Substitutions in a nanobody modelled against an Aquimarina lipocalin-like protein

The surface covered by the binder consists of β-strands and adjoining loops of a lipocalin-like domain-containing protein from Aquimarina, and it mixes hydrophobic side chains with several acidic ones. All structures and effects are computed, each effect by comparing predicted interfaces, and none has been measured.

The target sequence is: MKKSFLVCFLLTTLMLVSCGSDDDGGINNSLIGTWKLTNAAEGDGTPIMLLDCEENTTFTFTENMFTRRSFEANQDRTDCLPVEESTATYRTNGNLIELLDADGNVIVPTESQLSFAVAADVMTIRDTDPGTGNVVLELVFARQ

The starting nanobody sequence is: EVQLVESGGGLVQAGGSLRLSCVASGISFRFSILAWYRQPPGNERDWVATIGYRSTIYADSVKGRFTVSRDNAKNTLYLQMNSLEPEDTATYYCWDYWNIIWGQGTLVTVSS

In silico complex, binder last:
């Protein structure tokens, strides 16, 4: 039913197993903080050009809250305007981010789980095509 | 503020087709993860399809008949429904994963 997002990539086939085993009970201290979008790529590493002001996008994780802020350029491209600010309750399940509803239940649109990885001051969010099992989108963030 | 607005529902004969639209505002649409759900009369909401950046996933009951797509320039999510069956009768909702928000729904009635 569900297709997991896997954090580890093609050069590390056996290492993918160990990336998925770390269960911290829904809290991951390395994830906590504010992260700014720096680049995007397709699963094969092909760069995806960020549109103007998309680099101002942030994901902020607290112990149990996830906040996303995004931006777009104004009409004459002289300023970045906020487009979106949203906050949700979350937990981690190994390398997966699970969003929670108001009753604390995991919101599970089948096949929509996203994986994360944190290495020092870099966080990566990956989306996986469930039909092929391949990563199709990678968003890379820098710790602020 | 985030808002999702569905349209395109209606009454259709079995074997027919409909195209649903969901227009989003107040979200960063291009990297969003969006889904269609449906709620048959008197029943729970059921997942129909999900679309990410380039990934699509379908419930088994709709595979081959329904196609989800997106137009990032118009901030619009689509559901093309072909070969409709009476079991497809439901209120259809679009859903934004990151914002945890539903649209208002659009009713599809498939008559035999």
């Amino acid at each position: 039913m569900k297709k997991s997002f896997l954090v580890c990539f093609l050069l590390t086939t056996l290492m993918l197993v160990s990336c998925g085993s770390d269960d911290d009970g829904g809290i991951n201290n390395s994830l906590i903080g504010t992260w700014k979008l720096t680049n995007a790529a397709e699963g094969d590493g092909t760069p995806i050009m960020l549109l103007d002001c998309e680099e101002n996008t942030t994901f902020t994780f607290t112990e149990n809250m996830f906040t996303r802020r995004s931006f777009e350029a104004n009409q004459d491209r002289t300023d970045c305007l906020p487009v979106e600010e949203s906050t949700a309750t979350y937990r981690t399940n190994g390398n997966l981010i699970e969003l929670l509803d108001a009753d604390g239940n995991v919101i599970v649109p089948t096949e929509s789980q996203l994986s994360f990885a944190v290495a020092a001051d870099v966080m990566t969010i990956r989306d996986t095509d469930p039909g092929t099992g391949n990563v199709v989108l990678e968003l890379v963030f820098a710790r602020q | 503020e985030v808002q999702l607005v569905e349209s395109g529902g209606g009454l259709v004969q079995a074997g027919g087709s409909l195209r649903l639209s969901c227009v989003a505002s107040g979200i960063s649409f291009r990297f969003s993860i969006l889904a269609w759900y449906r709620q048959p009369p008197g029943n729970e909401r059921d997942w129909v399809a999900t679309i990410g950046y380039r990934s699509t996933i379908y419930a088994d009951s709709v595979k081959g008949r329904f196609t989800v797509s997106r137009d990032n320039a118009k901030n619009t999510l689509y559901l093309q429904m072909n070969s409709l069956e009476p079991e497809d009768t439901a209120t259809y909702y679009c859903w934004d994963y990151w914002n945890i928000i539903w649209g208002q729904g659009t009713l599809v009635t498939v008559s035999s």

Residues are numbered sequentially along each chain, without an antibody numbering scheme. Each variant is built on and compared with the baseline, the best design up to that point, which at first is the starting nanobody.

With G26W/N99H swapped in, the binder is predicted to bind much like the baseline. In CDR3, N99 hydrogen-bonds to target E84 and S86, whereas histidine rests against target R68 and E84 and bonds to S86 through its backbone. In CDR1, G26 only grazes the target and tryptophan finds no lasting contact, so its bulk appears to go unused. Neither substitution is kept.

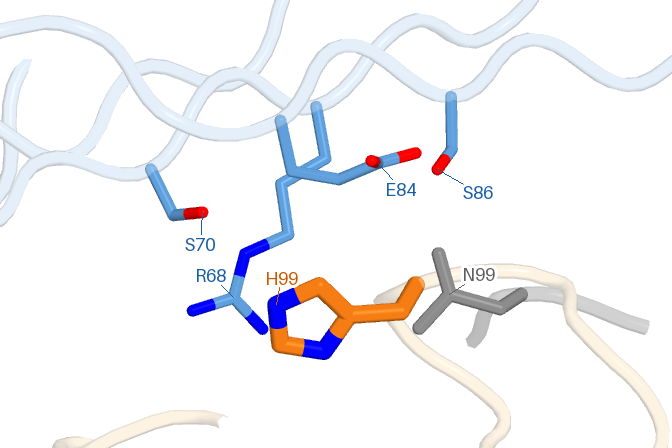
N99H near target R68, S70, E84 and S86, with the old side chain gray, the new one orange and target residues blue. In every panel, a dashed line is a polar contact in that particular model; a bond that most other predictions lack is treated as absent in the text.

Y97W/I100T, compared with the baseline, is predicted to preserve affinity. Both positions lie in CDR3. Tryptophan retains the tyrosine's contacts with target L99 and L114 and trades P109 for I97 and V108, while the smaller threonine largely gives up the isoleucine's packing on target L99 and I107. Gains and losses on this hydrophobic patch may cancel, and the baseline stands.

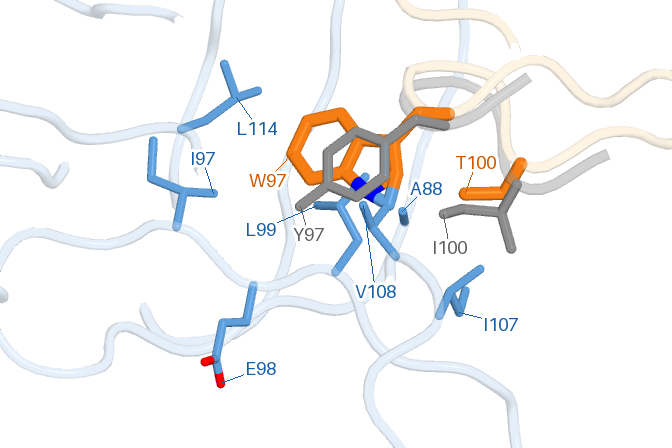
Y97W/I100T among target A88, I97, L99, I107, V108 and L114.

Y53F/I57V is likely to make little difference. In CDR2, phenylalanine lies against target I48 and L137 just as tyrosine does, suggesting that the ring matters more here than the hydroxyl. Valine maintains the isoleucine's contact with target E111 and adds T110. These conservative substitutions are not retained.

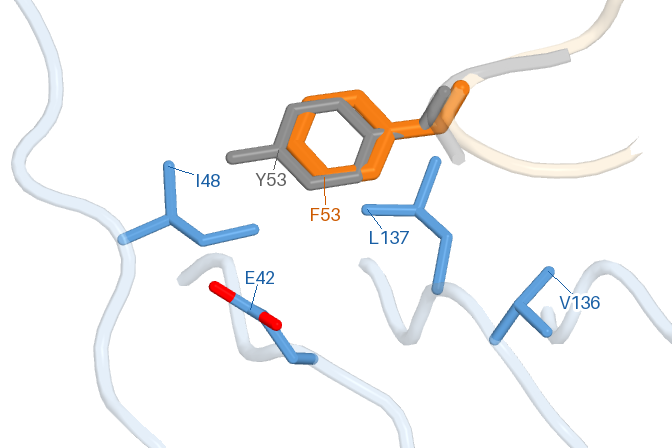
Y53F beside target E42, I48, V136 and L137.

Introducing I33T/R54Y yields a weaker predicted binder. I33 in CDR1 only brushes target S112 and L114, while threonine hydrogen-bonds to target D127. In CDR2, tyrosine still leans on target E42 but cannot form the salt bridge that R54 makes. The contacts do not reveal which substitution is costly, and both are discarded.

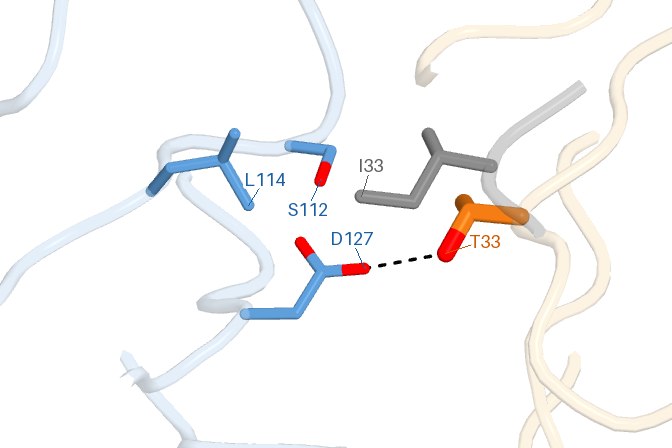
I33T near target S112, L114 and D127.

F31Y/Y53P, relative to the baseline, is predicted to reduce affinity sharply, and no reliable binding pose emerges. F31 in CDR1 normally sits among target A40, I48, L50, L137 and L139, a nonpolar pocket where a hydroxyl may be unwelcome. Proline removes the neighboring ring from target I48 and L137 and could also distort CDR2. Either might be responsible, and the pair is dropped.

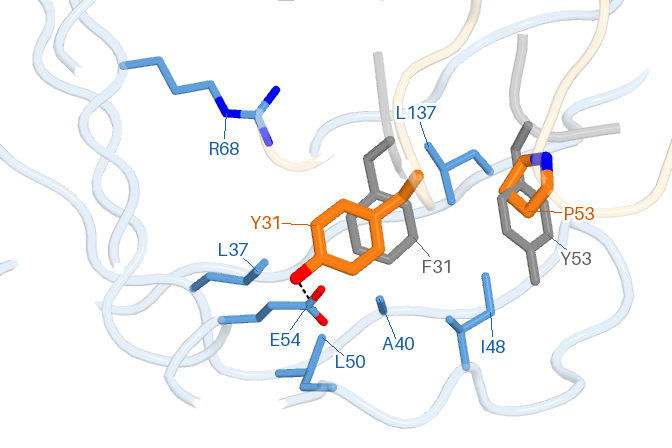
F31Y/Y53P with target L37, A40, I48, L50, E54, R68 and L137.

R30Y/S55K is likely a major setback, leaving the model unable to place the binder with confidence. R30 in CDR1 forms a salt bridge with target E54, hydrogen-bonds to the backbone of target M49 and lies along L51. Tyrosine cannot supply that charge, which is a plausible cause, although lysine in place of the lightly engaged S55 in CDR2 may also contribute. The baseline is unchanged.

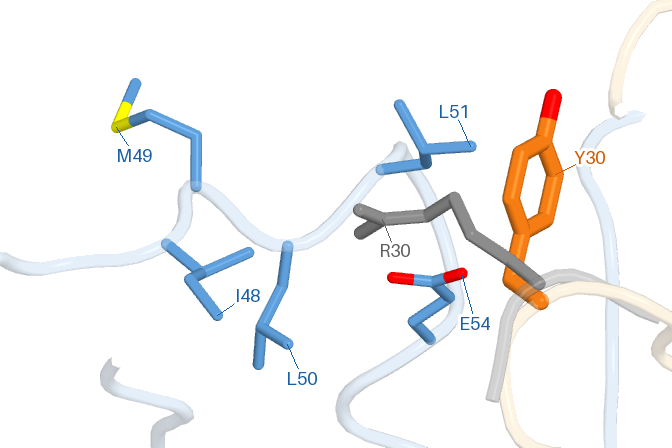
R30Y, laid onto the earlier design's pose, beside target I48, M49, L50, L51 and E54.

With R54Q/I100L in place, predicted binding stays level with the baseline. Glutamine touches target E42 without the arginine's salt bridge, and leucine covers target L99 and I107 as isoleucine does. The salt bridge therefore seems dispensable, and its loss alone is an unlikely explanation for the I33T/R54Y result. Neither substitution is carried forward.

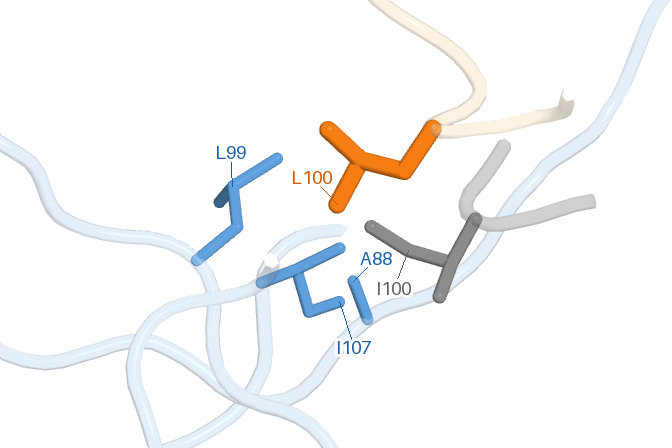
I100L against target A88, L99 and I107.

S28A/S55Y, compared with the baseline, is predicted to enhance affinity. S55 scarcely reaches target V136, whereas tyrosine hydrogen-bonds to target S112 and D127 and packs against D127, D129, P130 and V136. A ring tipped with a hydroxyl suits this partly polar surface. In CDR1, alanine loses the backbone hydrogen bond from S28 to target E84. The new tyrosine contacts may contribute in this pose, but the two effects are not separated. This variant becomes the baseline.

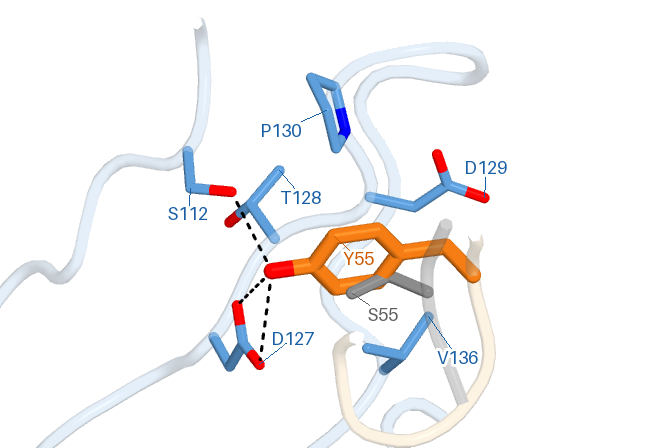
S55Y among target S112, D127, T128, D129, P130 and V136.

F31K/I100M is likely a severe setback, with no dependable pose. Lysine would bring a charge into the nonpolar pocket that F31 occupies, around target I48, L50 and L137, where shedding its water would be costly. That seems a more probable cause than methionine replacing I100, now against target A88 and L99, but neither is tested alone. Both are rejected.

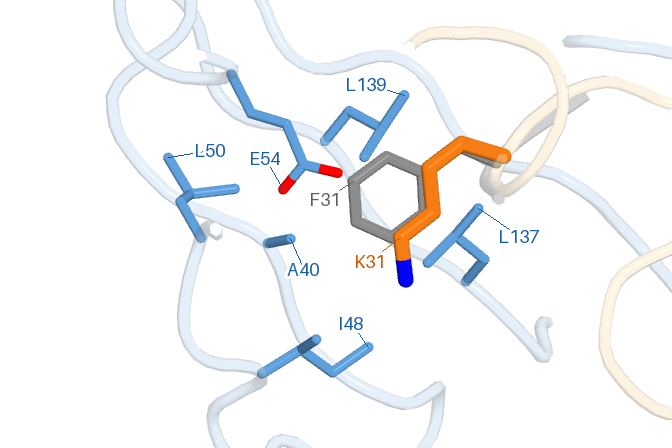
F31K, laid onto the earlier design's pose, with target A40, I48, L50, E54, L137 and L139.

Swapping in F31L/I57Y gives a stronger predicted binder, and the pose shifts. Leucine remains nonpolar but touches the pocket around target I48, L50 and L137 only lightly, so the phenylalanine's close packing appears unnecessary. Tyrosine exchanges the isoleucine's contact with target P130 for D129 and V136. Binder I27 and the A28 backbone now engage target E84, and binder I33 reaches target L137. The gain may reflect this overall resettling, and both substitutions enter the baseline.

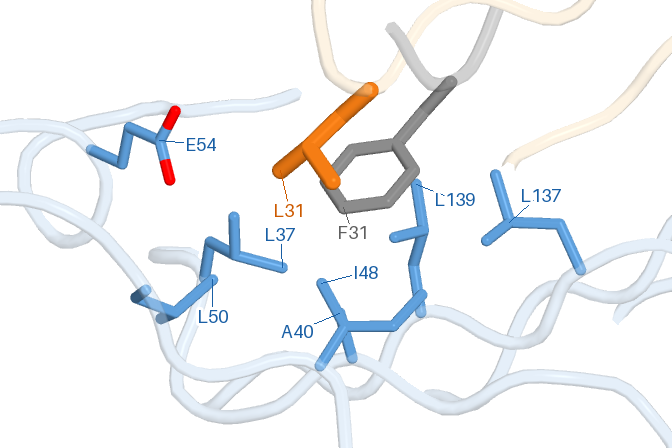
F31L with target L37, A40, I48, L50, E54, L137 and L139.

Y97T/I100A, set against this baseline, is predicted to reduce affinity. Threonine keeps the tyrosine's contact with target D127 but loses S112, while alanine still meets target I107 and adds L99. The pose moves, and binder Y55 loses its hydrogen bonds to target D129 and T132. Shrinking two CDR3 side chains together may unseat the binder, despite new hydrogen bonds to target R68 and D127. The pair is set aside.

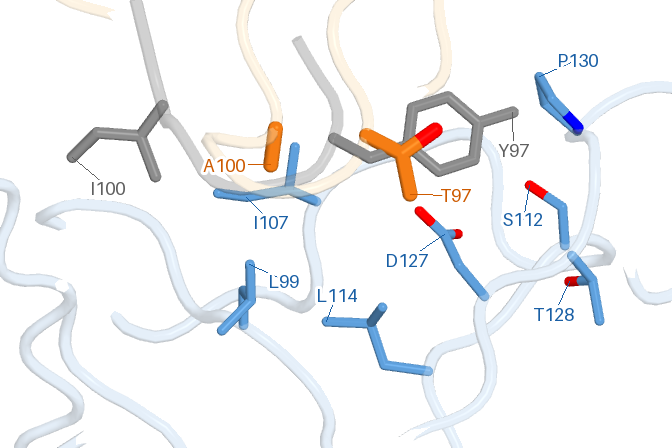
Y97T/I100A with target L99, I107, S112, L114, D127, T128 and P130.

I27T/N99D is likely neutral. In CDR1, threonine gives up the isoleucine's packing on target E84 and hydrogen-bonds to target R68. Aspartate replaces the asparagine's hydrogen bond to target E84 with a salt bridge to R68 and a hydrogen bond to S86. The charges are complementary, but polar partners also interact well with water, which may explain the absence of a net gain. The baseline remains.

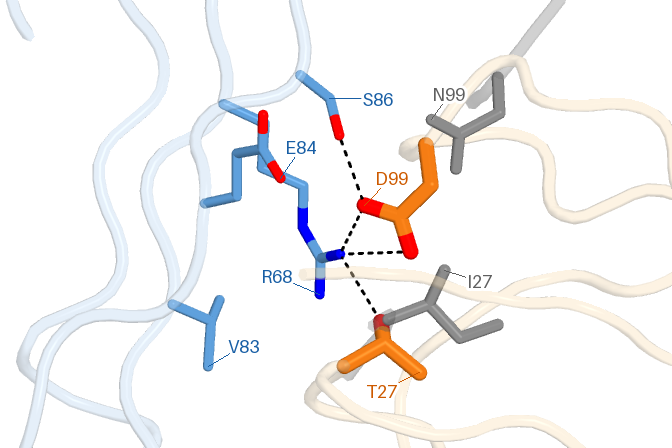
I27T/N99D near target R68, V83, E84 and S86.

Exchanging two tyrosines in Y55T/Y97Q leaves predicted binding about where it was. Threonine loses the hydrogen bonds from Y55 to target D129, T132 and N134, along with its packing on V136. Glutamine stays on target D127 and trades S112 for L114. New contacts from binder I33 to target V136 and from framework W47 to target P130 and G131 may compensate, so Y55 does not appear essential in this setting. The variant is not adopted.

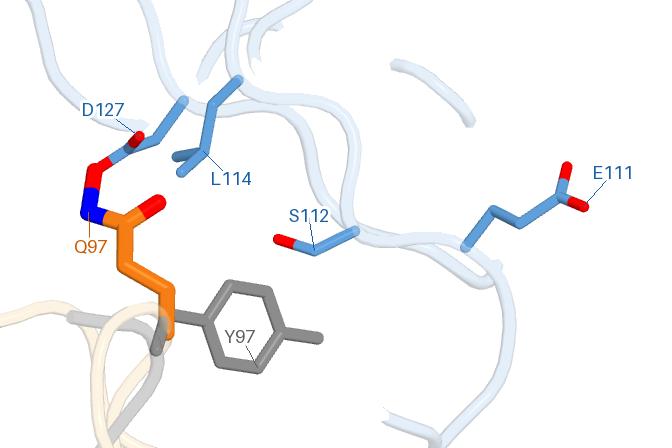
Y97Q beside target E111, S112, L114 and D127.

I33V/Y57T, compared with the baseline, is predicted to increase affinity. Valine keeps the isoleucine's contacts with target D127 and L137 and adds V136, while threonine retains D129 but releases the tyrosine's contact with V136. Binder W47 moves from target E111 to P130 and G131, and binder Y97 gains target L114. The smaller side chains may let the surfaces settle together more closely, though neither can be credited alone. Both are carried into the new baseline.

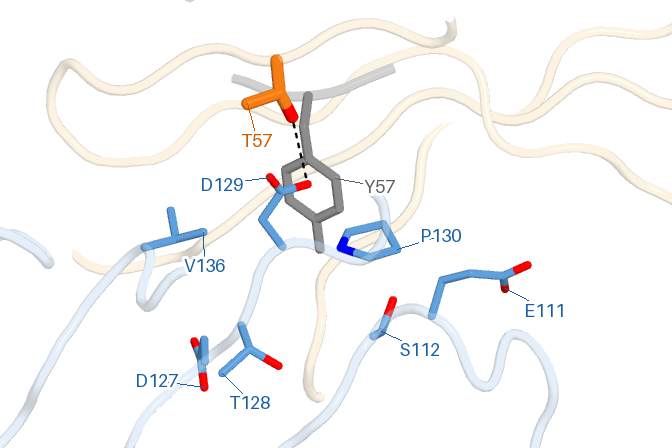
Y57T among target E111, S112, D127, T128, D129, P130 and V136.

A28D/Y97S is likely to change little. Aspartate loses the alanine's backbone hydrogen bond to target E84 and sits against target E54, close to a like charge. Serine replaces the tyrosine's packing on target S112, L114, D127 and T128, and its bond to the T128 backbone, with a hydrogen bond to D127. These contacts do not explain why the prediction holds up. The baseline is retained.

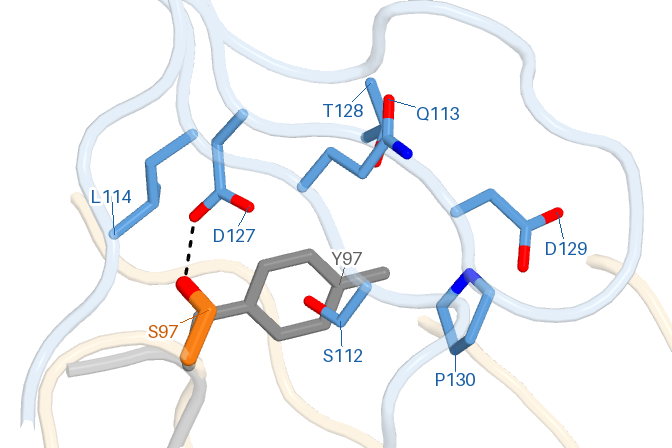
Y97S with target S112, Q113, L114, D127, T128, D129 and P130.

Putting in A28I/R30L produces a much weaker predicted binder in a shifted pose. Leucine loses the arginine's interactions with target M49, L51 and E54 and merely grazes I48. Isoleucine lacks the alanine's backbone bond to target E84, and binder V33 leaves target D127 and V136. Together with R30Y/S55K, this suggests that R30 anchors CDR1, although it is never replaced alone. Neither substitution is kept.

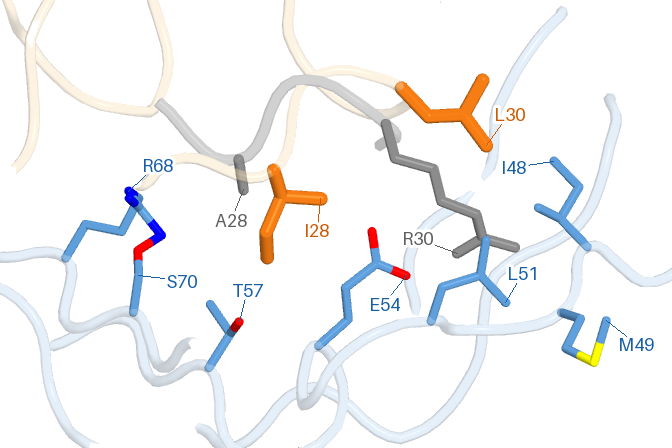
A28I/R30L with target I48, M49, L51, E54, T57, R68 and S70.

A28G/G52S, relative to the baseline, is predicted to lower affinity greatly. Glycine loses the alanine's backbone bond to target E84, but other variants lose that bond without penalty. In CDR2, G52 lies just within reach of target V136, and serine hydrogen-bonds to target D127. Binder V33 loses target V136 and L137, and W47 loses target P130. The added side chain may crowd the interface, or glycine may loosen CDR1. This variant is also discarded.

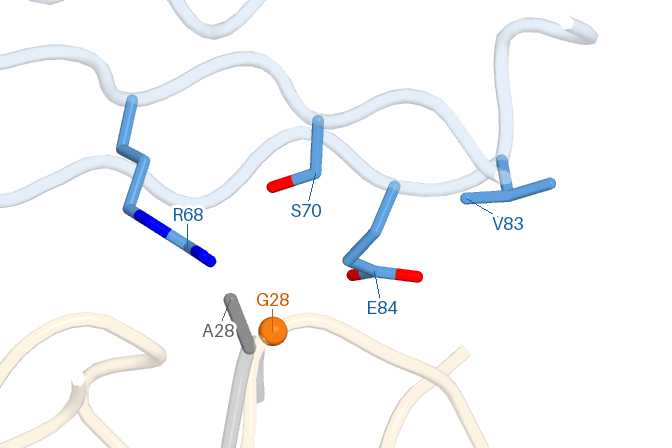
A28G near target R68, S70, V83 and E84.

The best design overall is the baseline reached with I33V/Y57T. It differs from the start by S28A/F31L/I33V/S55Y/I57T and is predicted to bind far better, with a confidently modelled interface.

Its sequence is: EVQLVESGGGLVQAGGSLRLSCVASGIAFRLSVLAWYRQPPGNERDWVATIGYRYTTYADSVKGRFTVSRDNAKNTLYLQMNSLEPEDTATYYCWDYWNIIWGQGTLVTVSS

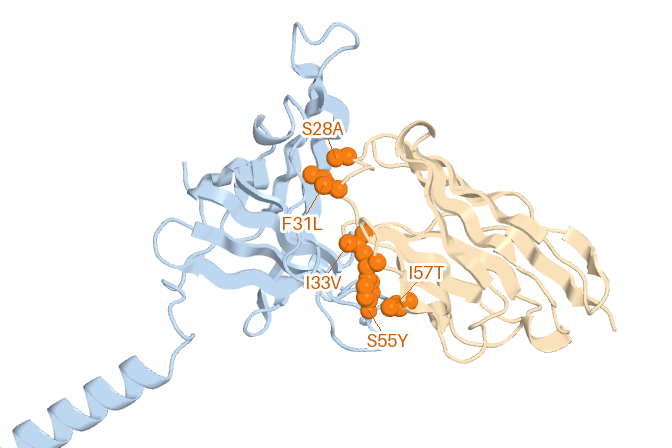
The final complex, with the target pale blue, the binder pale orange and side chains that differ from the start as orange spheres.

For this target, the predictions favor arginine at binder position 30, paired with target E54 and the M49 backbone, and a nonpolar residue such as leucine at 31. They favor a ring at 53 against target I48, and the compact pairing of V33 and T57 beside target D127, D129, V136 and L137. Y55 fits the same region but appears replaceable. In CDR3, W95, W98 and I100 cover a hydrophobic area that includes target F59, F66, L99, I107 and L114, while framework Y37, W47 and W102 meet the loops around target P109 and P130. These tryptophans and Y37 are never varied, so their importance is inferred from contacts alone. Binder positions 97 and 99 accept varied side chains, and 54 does not seem to need its charge.

The predictions argue against removing R30, placing a charge or hydroxyl at 31, putting proline at 53, or combining G28 with S52, T33 with Y54, or T97 with A100. Each caution rests on paired substitutions. Added hydrogen bonds or salt bridges do not reliably improve predicted binding, which appears to depend more on how the loops fit the surface together.